Minibinder design against a bacterial VapC toxin

The target is a bacterial VapC family toxin from a type II toxin-antitoxin system.

Target sequence: MTNRLFIDTGFALSLAFASNIHYAKAVELEQEILRQQARLVTTHAVLTEIGNALSREKYRAAAARLLQGFENNPMVEIVPVTSDLYAKAFVLYRQRPDKCWGMTDCISFVVMHEQSITEALAHDIDFEQAGFTALLR

Starting binder sequence: MEELIKKFDKLSEKVFKFIKKGGDDKKAKKLYGIALLLFGLGLIKILAEDDDDDDDDDESKKIKKKALKDMKEAYKLLKEAYKIFKKQ

A model of the two together, with the target as the first chain:
């Protein structure tokens, strides 16, 4: 793996739930990230998706700690979704009706392209379709 | 488990204050980052297993035991980060 990786929602959720089919691979990748001291990049759109997925009362306090962990982790860069970033992603979203790419994925692809990040901690085929490597596949 | 959470949060705030004041030791920052991730994920893993309808099966107990071990390890890493920053 390279030394800068993009974090997708699927990675965080795969790690959080041992019943997830990608859990074992996500744990392996987590160990490799720690061993190599890789730098991580994500977006507030991804964090929003994680927060939504863990929104049940049972998970609420733990999810808040996880999100605070991302915000306070110096190894993680969190890219805000500015109007400029959103506009660039929206161009991609409109121009690829042949793909099932959601807006969050389009935002991720713009960030990855602009920061020259080629590998994502993700299982979604959209990342491969966009020309990136999805490490959970 | 509540006691560990309180201890972790208290120490995490102390470490964060060093970073906010300009603490920039690379090893200490990385230990802090690993600690935050390991602790947060460990807690969610325990809660997800408690949501399971079963129970007390051996596999669920193993997952929760490992998650708690990870949270305790996170606290040790956080203490190490704090010691590094405090020497500066």
């Amino acid at each position: 793996m390279t030394n800068r990786l993009f974090i997708d929602t699927g990675f965080a959720l795969s790690l959080a739930f041992a019943s997830n089919i990608h859990y074992a691979k996500a744990v392996e990748l987590e160990q490799e990230i720690l061993r190599q001291q890789a730098r991580l990049v994500t977006t507030h759109a991804v964090l929003t998706e994680i927060g939504n997925a863990l929104s049940r009362e049972k998970y609420r306090a733990a999810a808040a700690r996880l999100l605070q962990g991302f915000e306070n982790n110096p190894m993680v860069e969190i890219v805000p979704v500015t109007s400029d970033l959103y506009a660039k992603a929206f161009v991609l979203y409109r121009q690829r009706p042949d793909k099932c790419w959601g807006m969050t994925d389009c935002i991720s692809f713009v960030v990855m392209h602009e920061q020259s990040i080629t590998e994502a901690l993700a299982h979604d085929i959209d990342f491969e379709q966009a020309g990136f490597t999805a490490l959970l596949r | 488990m509540e006691e560990l959470i309180k201890k972790f949060d208290k120490l995490s705030e102390k470490v964060f204050k060093f970073i906010k004041k300009g603490g920039d030791d690379k090893k200490a920052k990385k230990l802090y980052g690993i600690a935050l991730l390991l602790f947060g994920l460990g807690l969610i893993k325990i809660l997800a297993e408690d949501d399971d309808d079963d129970d007390d099966d051996d596999e669920s107990k193993k997952i929760k035991k490992k998650a708690l071990k990870d949270m305790k390890e996170a606290y040790k890493l956080l203490k190490e980060a704090y010691k590094i920053f405090k020497k500066q």

All structures and effects on binding described here are computed, and none has been tested by experiment.

The first variant makes the binder edits p.Phe16Gln and p.Lys45Thr. Phe16, in helix 1, rests against target Asn72, and Lys45, in helix 2, lies along target Ala16 and Tyr23. Predicted binding is essentially unchanged, so the starting design stays. Gln16 only grazes Asn72, while Thr45 hydrogen-bonds to the backbone of Ala16, which may offset the lost packing.

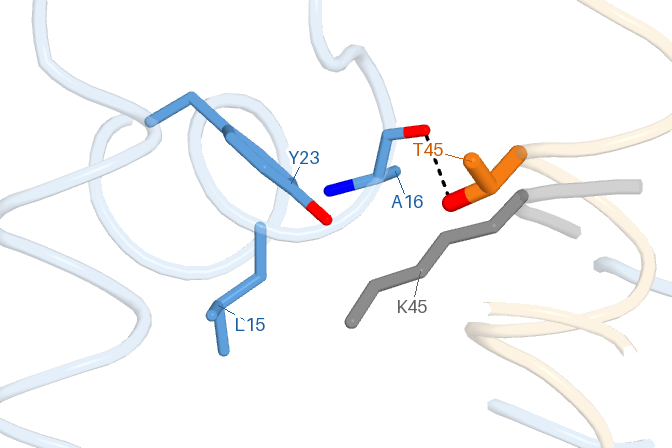
The p.Lys45Thr edit beside target Leu15, Ala16 and Tyr23, with the old side chain in gray, the new one in orange and target residues in blue. Here and below, any dashes link polar atoms that lie close in one sampled model; the text counts only contacts that most of the models share.

The next variant combines p.Asp9Gln, p.Leu47Asp and p.Ile63Trp, one edit in each binder helix. Asp9 forms a salt bridge with target Arg65, Leu47 meets target Tyr59 and hydrogen-bonds through its backbone to target Lys58, and Ile63 touches target Ala18. The set is predicted to destabilize the complex severely and is dropped. The binder cannot be placed reliably, so the cause is open: a lost salt bridge, a charge at a nonpolar contact and a bulky ring are all candidates.

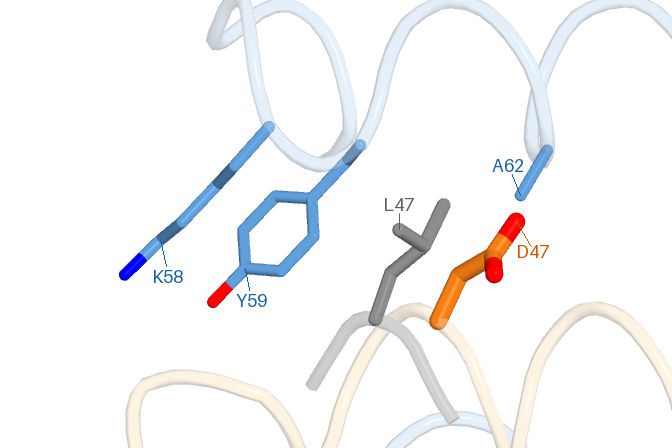
The p.Leu47Asp edit with target Lys58, Tyr59 and Ala62.

Another variant pairs p.Phe16His with p.Ile44Lys. Phe16 contacts target Asn72, and Ile44, in helix 2, sits among target Ala16, Ala62 and Leu66. It ranks far worse than the starting design and is discarded. No trustworthy binding mode emerges. Burying a charged lysine among nonpolar side chains is the likelier problem, though the edits are not separated.

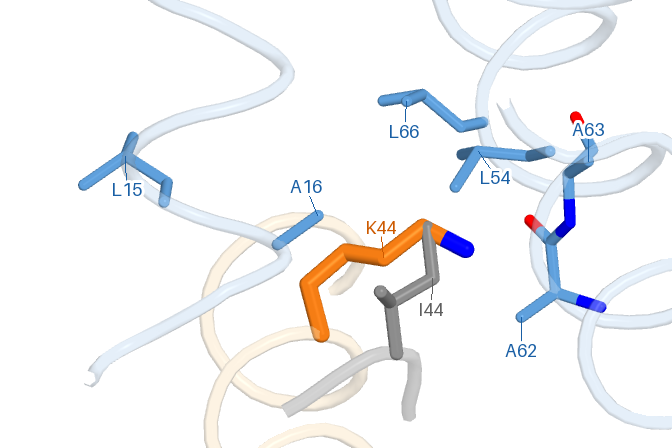
The p.Ile44Lys edit with target Ala16, Leu54, Ala62 and Leu66.

With p.Ile5Leu and p.Leu47Tyr, the residues replaced are Ile5, which skims target Arg65, and Leu47, beside target Lys58 and Tyr59. The variant performs about the same in silico and is not kept. Leu5 is just as peripheral, and Tyr47 retains the backbone hydrogen bond while leaning on both Lys58 and Tyr59. There seems to be room for a ring here, but little reward.

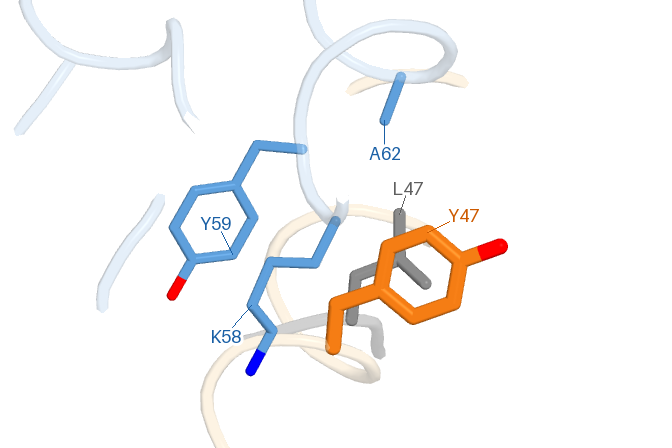
The p.Leu47Tyr edit with target Lys58, Tyr59 and Ala62.

The single edit p.Asp51Ala removes a helix 2 carboxylate that forms salt bridges with target Arg56 and Lys58 and a hydrogen bond with target Tyr59. The computed effect is neutral, and Asp51 stays. Ala51 hardly reaches Lys58, and binder Leu47 and Ile34 lose contacts, but binder Leu36, Leu37 and Phe39 pick up target Gln68, Leu66 and Arg65, respectively. These gains may compensate, or the salt bridges may be worth little because water competes for the charges.

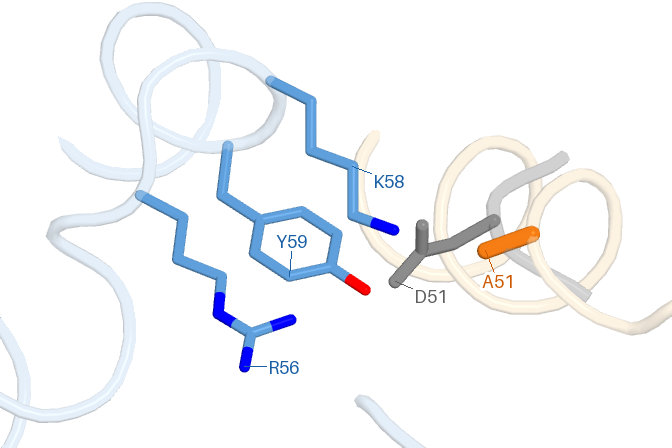
The p.Asp51Ala edit with target Arg56, Lys58 and Tyr59.

The following variant carries p.Phe16Pro, p.Tyr32Ile and p.Gly33Tyr. Phe16 touches target Asn72, while in helix 2 Tyr32 touches target Pro74 and the Gly33 backbone hydrogen-bonds to target Asn73. Together the edits are predicted to diminish binding, and they are set aside. Pro16 and Ile32 make no lasting target contact, and Tyr33 lies against target Gly69, Asn72 and Asn73 without the hydrogen bond. Proline may disturb helix 1, and a ring in place of glycine may hinder close approach.

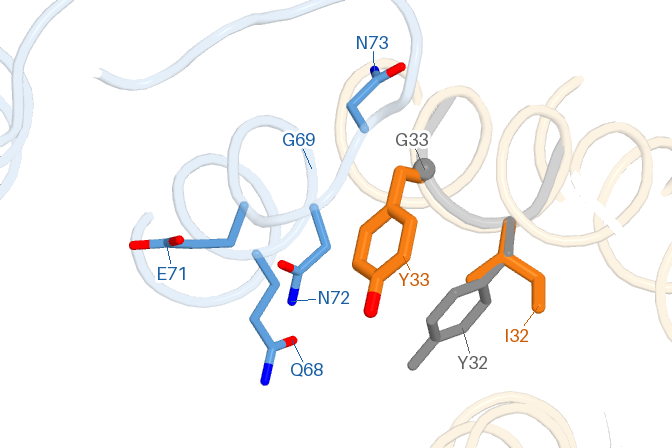
The p.Gly33Tyr and p.Tyr32Ile edits near target Gly69, Asn72 and Asn73, with the old binder superimposed on the new pose.

Next come p.Leu36Val and p.Leu47Phe, both in helix 2. Leu36 covers target Gly69, Asn72 and Asn73, and Leu47 adjoins target Lys58 and Tyr59. This variant underperforms the starting design in silico. Val36 touches target Arg65 and Gly69 but neither asparagine, and binder Lys45 loses target Tyr23. Phe47 makes the same contacts as the tolerated tyrosine, so suspicion falls on valine, which is shorter than leucine and less suited to a helix.

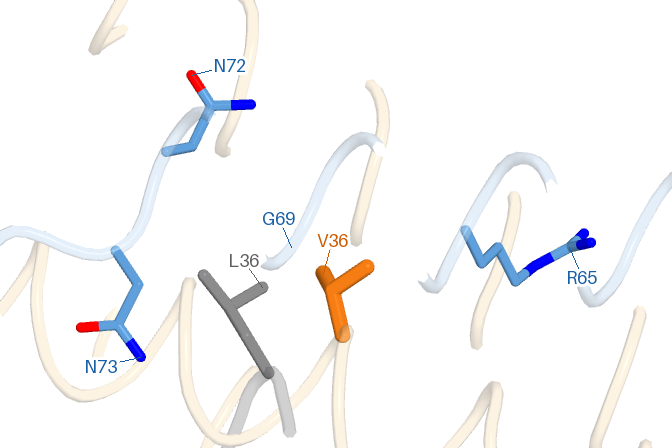
The p.Leu36Val edit with target Arg65, Gly69, Asn72 and Asn73.

A further variant brings together p.Phe16Gln, p.Ile44Leu and p.Asp52Leu. Phe16 meets target Asn72, Ile44 lies among target Ala16, Ala62 and Leu66, and Asp52, in a loop, has no regular target partner. The combination is predicted to boost binding and becomes the best design so far, with all three edits carried forward. Leu44 keeps Ala16 and Ala62 and now reaches target Leu54 and Tyr59, while Gln16 merely brushes target Gln68 and Leu52 stays off the target. A better nonpolar fit at position 44 is plausible, but no variant isolates it.

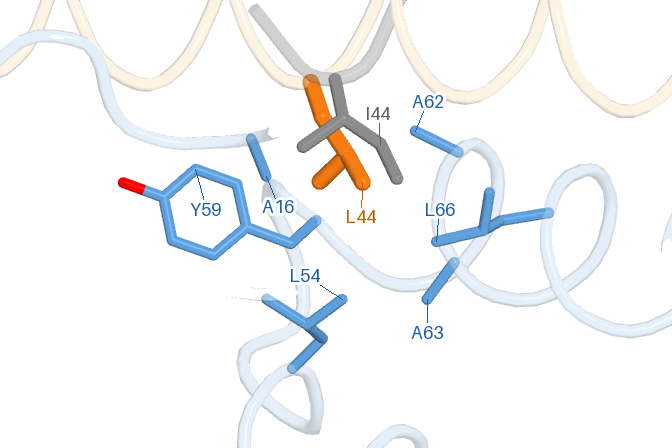
The p.Ile44Leu edit with target Ala16, Leu54, Tyr59, Ala62 and Leu66.

On this new background, p.Lys29Asn, p.Leu37Phe and p.Leu41Thr alter helix 2. Lys29 grazes target Asn72 and Pro74, Leu37 contacts target Leu66, Gly69 and Phe70, and Leu41 contacts target Leu15 and Ala16. The result is computed to be unfavorable, and the variant is dropped. Asn29 rests on Pro74, Phe37 meets target Phe11, Glu30 and Phe70, and Thr41 hydrogen-bonds to Glu30, while binder Lys45 loses Ala16. That hydrogen bond may be a poor exchange for the nonpolar packing of Leu41.

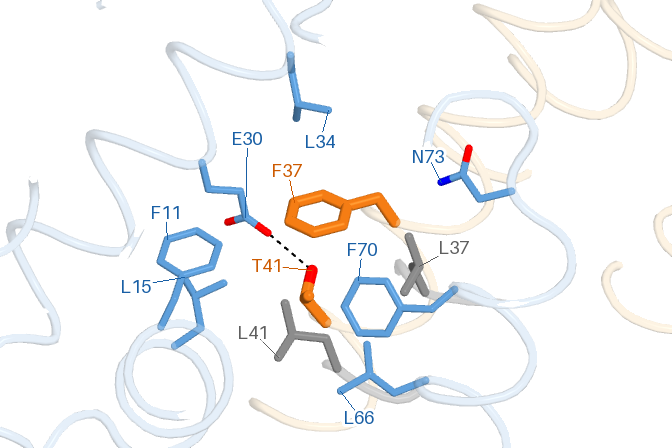
The p.Leu37Phe and p.Leu41Thr edits with target Phe11, Leu15, Glu30, Leu66 and Phe70.

The next variant joins p.Lys26Phe to p.Leu37Phe. Lys26, in helix 2, scarcely reaches target Pro74, and Leu37 faces target Leu66, Gly69 and Phe70. The pair is predicted to stabilize the complex greatly, and both edits enter the best design so far. Phe26 lies against target Pro74 and Met75, and Phe37 settles against Leu66 and Phe70. Both rings probably bury nonpolar surface, though their shares are unknown. Phe37 also appears in the preceding variant, so either its value depends on neighbors such as binder Leu41 or Phe26 supplies much of the gain.

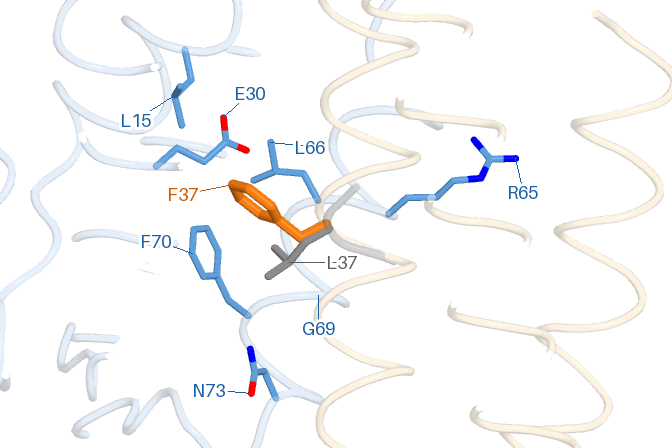
The p.Leu37Phe edit with target Leu15, Leu66, Gly69 and Phe70.

Then p.Glu3Lys, p.Phe37Ile and p.Ala48Glu are tried together. Glu3 has no stable target contact, Phe37 sits against target Leu66 and Phe70, and Ala48, in helix 2, touches target Phe17. The variant ranks worse and is not adopted. Lys3 stays clear of the target, Ile37 adds target Gly69, and Glu48 adds hydrogen bonds to target Ser19 and the Ala18 backbone. Binder Lys45 gains a hydrogen bond to target Tyr23 but loses Ala16, and binder Leu36 loses target Asn72. The polar gains apparently do not repay the lost ring and packing.

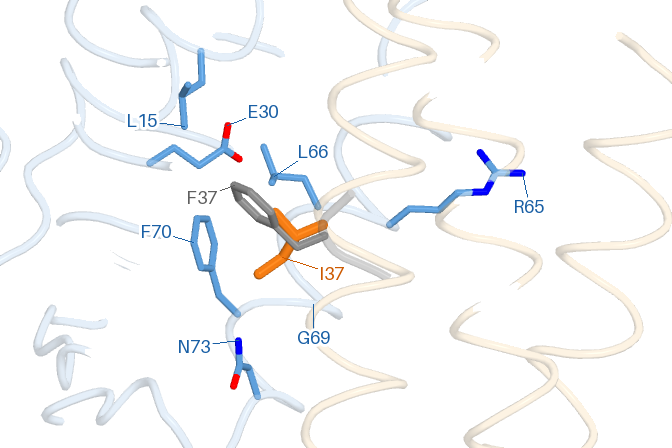
The p.Phe37Ile edit with target Leu66, Gly69 and Phe70.

Another variant applies p.Lys45Thr, p.Ala48Glu and p.Asp51Glu. Lys45 runs along target Ala16 and Tyr23, Ala48 meets target Phe17, and Asp51 engages target Arg56, Lys58 and Tyr59. Binding is predicted to diminish, so none is kept. Thr45 bonds to the Ala16 backbone, Glu48 hydrogen-bonds to Tyr59, and Glu51 keeps the salt bridges but loses its own bond to Tyr59. Since Thr45 was tolerated earlier, the cost may lie in shedding water from glutamate beside Phe17, but the contacts do not settle this.

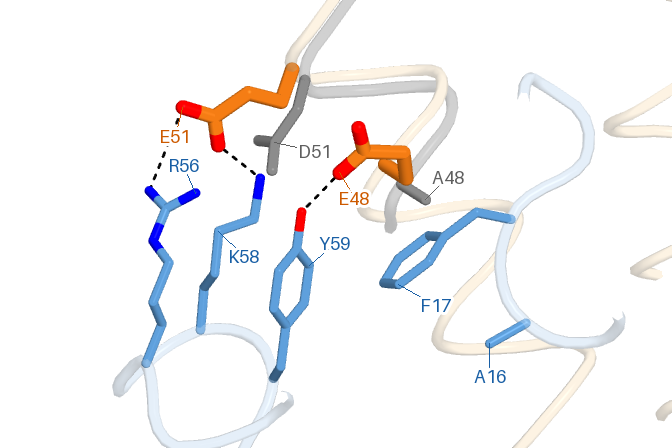
The p.Asp51Glu and p.Ala48Glu edits with target Phe17, Arg56, Lys58 and Tyr59.

On its own, p.Gly40Ser adds a side chain where helix 2 passes lightly over target Ala62, Arg65 and Leu66. The edit is computed to be unfavorable, and glycine stays. Ser40 presses against Arg65 and Leu66, and binder Lys45 loses target Ala16. Even a small polar side chain seems to prevent the helix from seating as before.

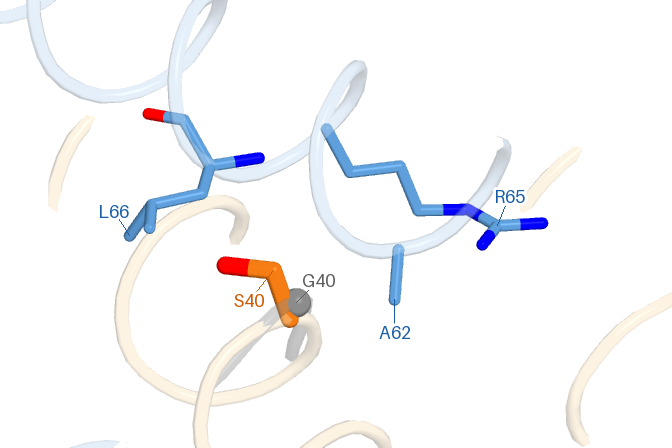
The p.Gly40Ser edit with target Ala62, Arg65 and Leu66.

The next variant combines p.Gly40Ser, p.Lys45Thr and p.Asp51Glu. Gly40 skims target Ala62, Arg65 and Leu66, Lys45 contacts target Ala16 and Tyr23, and Asp51 pairs with target Arg56 and Lys58. It underperforms the best design so far in silico. Ser40 hydrogen-bonds to the Leu66 backbone, Thr45 only brushes target Leu15 and Ala16, and Glu51 preserves the salt bridges. Serine alone could account for the decline.

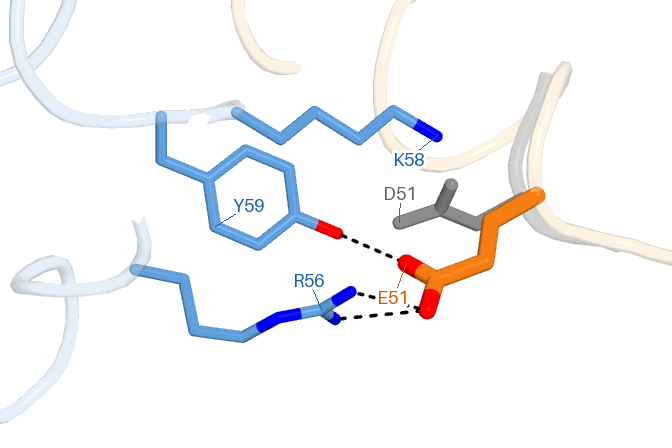
The p.Asp51Glu edit with target Arg56, Lys58 and Tyr59.

In another pairing, p.Gly40Ser accompanies p.Ala48Glu, replacing the small residues that face target Ala62, Arg65 and Leu66 and target Phe17, respectively. This is predicted to destabilize the complex and is dropped. Ser40 again meets Arg65 and Leu66, and Glu48 bonds to target Ser19 and the Ala18 backbone. Binder Gln16 and Lys45 gain hydrogen bonds too, but binder Leu36 loses target Asn72 and Lys45 loses target Ala16. Close packing appears to count for more than added hydrogen bonds.

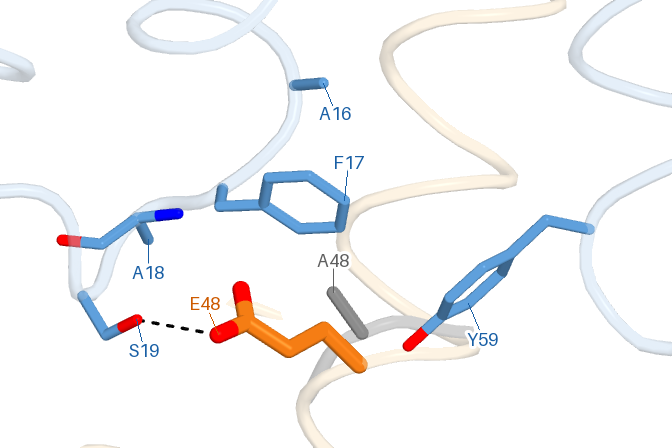
The p.Ala48Glu edit with target Phe17, Ala18 and Ser19.

The single edit p.Leu43Trp replaces a helix 2 leucine that touches target Ala62. It outperforms its parent in silico and is carried into the best design so far. Trp43 spans target Ala61 and Ala62. These small side chains probably leave a flat nonpolar surface that the broad indole ring covers better than leucine does.

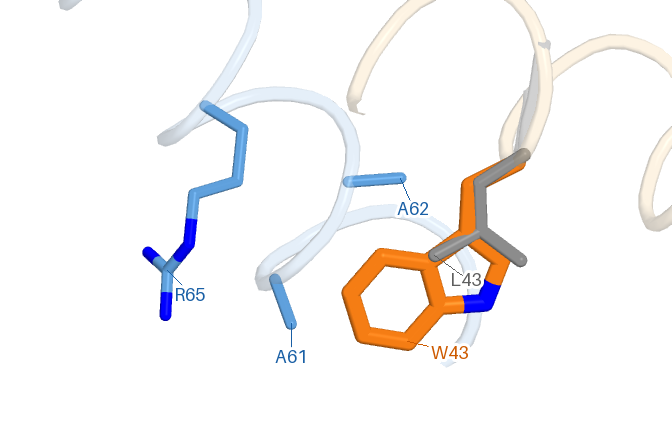
The p.Leu43Trp edit with target Ala61, Ala62 and Arg65.

A further variant makes p.Ile19Val, p.Phe37Ile and p.Trp43Val. Ile19, in helix 1, grazes target Asn72, Phe37 contacts target Leu66 and Phe70, and Trp43 covers target Ala61 and Ala62. It ranks worse and is discarded. Val19 remains marginal, Ile37 again adds target Gly69, Val43 reaches only Ala62, and binder Leu36 loses Asn72. Replacing both rings with smaller branched side chains likely buries less surface.

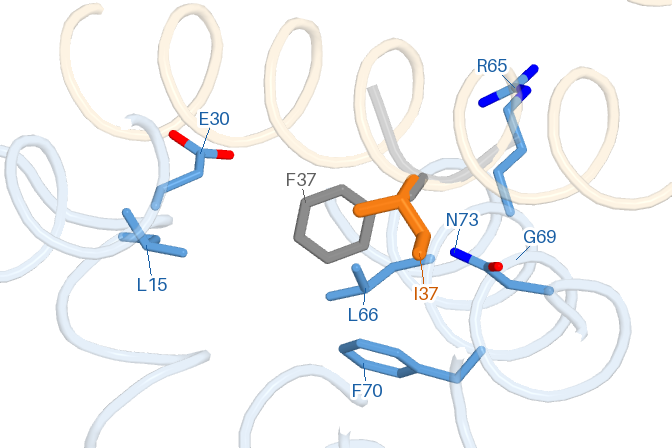
The p.Phe37Ile edit with target Leu15, Leu66, Gly69 and Phe70.

The edit p.Tyr32Leu replaces a ring that now rests on target Asn72. It makes no appreciable difference to predicted binding, so Tyr32 stays. Leu32 keeps that contact, although binder Leu36 loses target Gly69, suggesting that position 32 does not need an aromatic side chain.

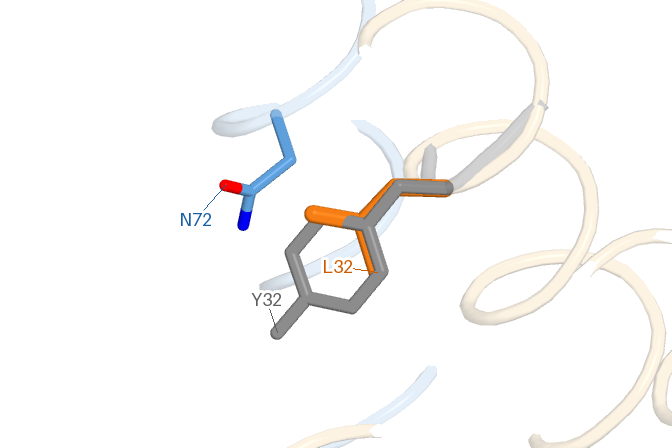
The p.Tyr32Leu edit with target Asn72.

The best design overall carries p.Phe16Gln, p.Lys26Phe, p.Leu37Phe, p.Leu43Trp, p.Ile44Leu and p.Asp52Leu. It ranks far better than the starting design, and its interface is modeled with confidence.

Final binder sequence: MEELIKKFDKLSEKVQKFIKKGGDDFKAKKLYGIALFLFGLGWLKILAEDDLDDDDDDESKKIKKKALKDMKEAYKLLKEAYKIFKKQ

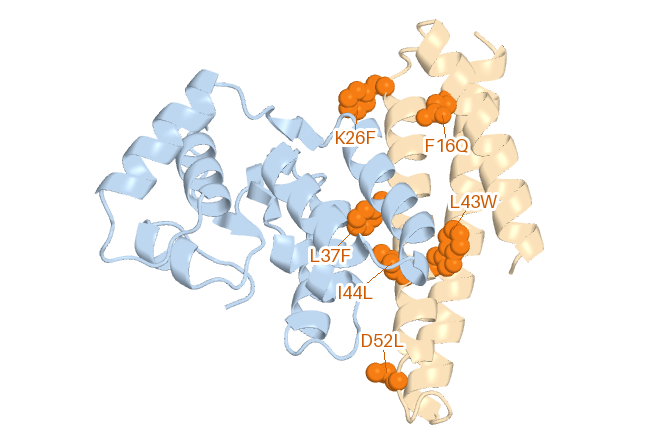
The whole final complex, with the target in pale blue, the binder in pale orange and side chains that differ from the start as orange spheres.

Against this target, the predictions favor a closely seated, largely nonpolar face on binder helix 2. Aromatic rings suit Phe26 against target Pro74 and Met75, Phe37 against target Leu66 and Phe70, and Trp43 over target Ala61 and Ala62, though only Trp43 is shown to help by itself. Leucine suits position 36 near target Gly69 and Asn72, position 41 near target Leu15, and position 44 among target Ala16, Tyr59, Ala62 and Leu66. Position 40 is best left as glycine, and position 48 probably as alanine. Binder Asp9 and Asp51 complement the target's basic residues, although Asp51 can be removed with little predicted effect, and positions 32 and 47 appear to accept leucine or tyrosine.

The predictions argue against serine at binder position 40. On the weaker evidence of combined edits, they also disfavor charges at 44, 47 and 48, shorter side chains at 36 and 41, isoleucine at 37, a bulky ring at 33 and proline in helix 1. Extra hydrogen bonds are not expected to pay for lost nonpolar packing.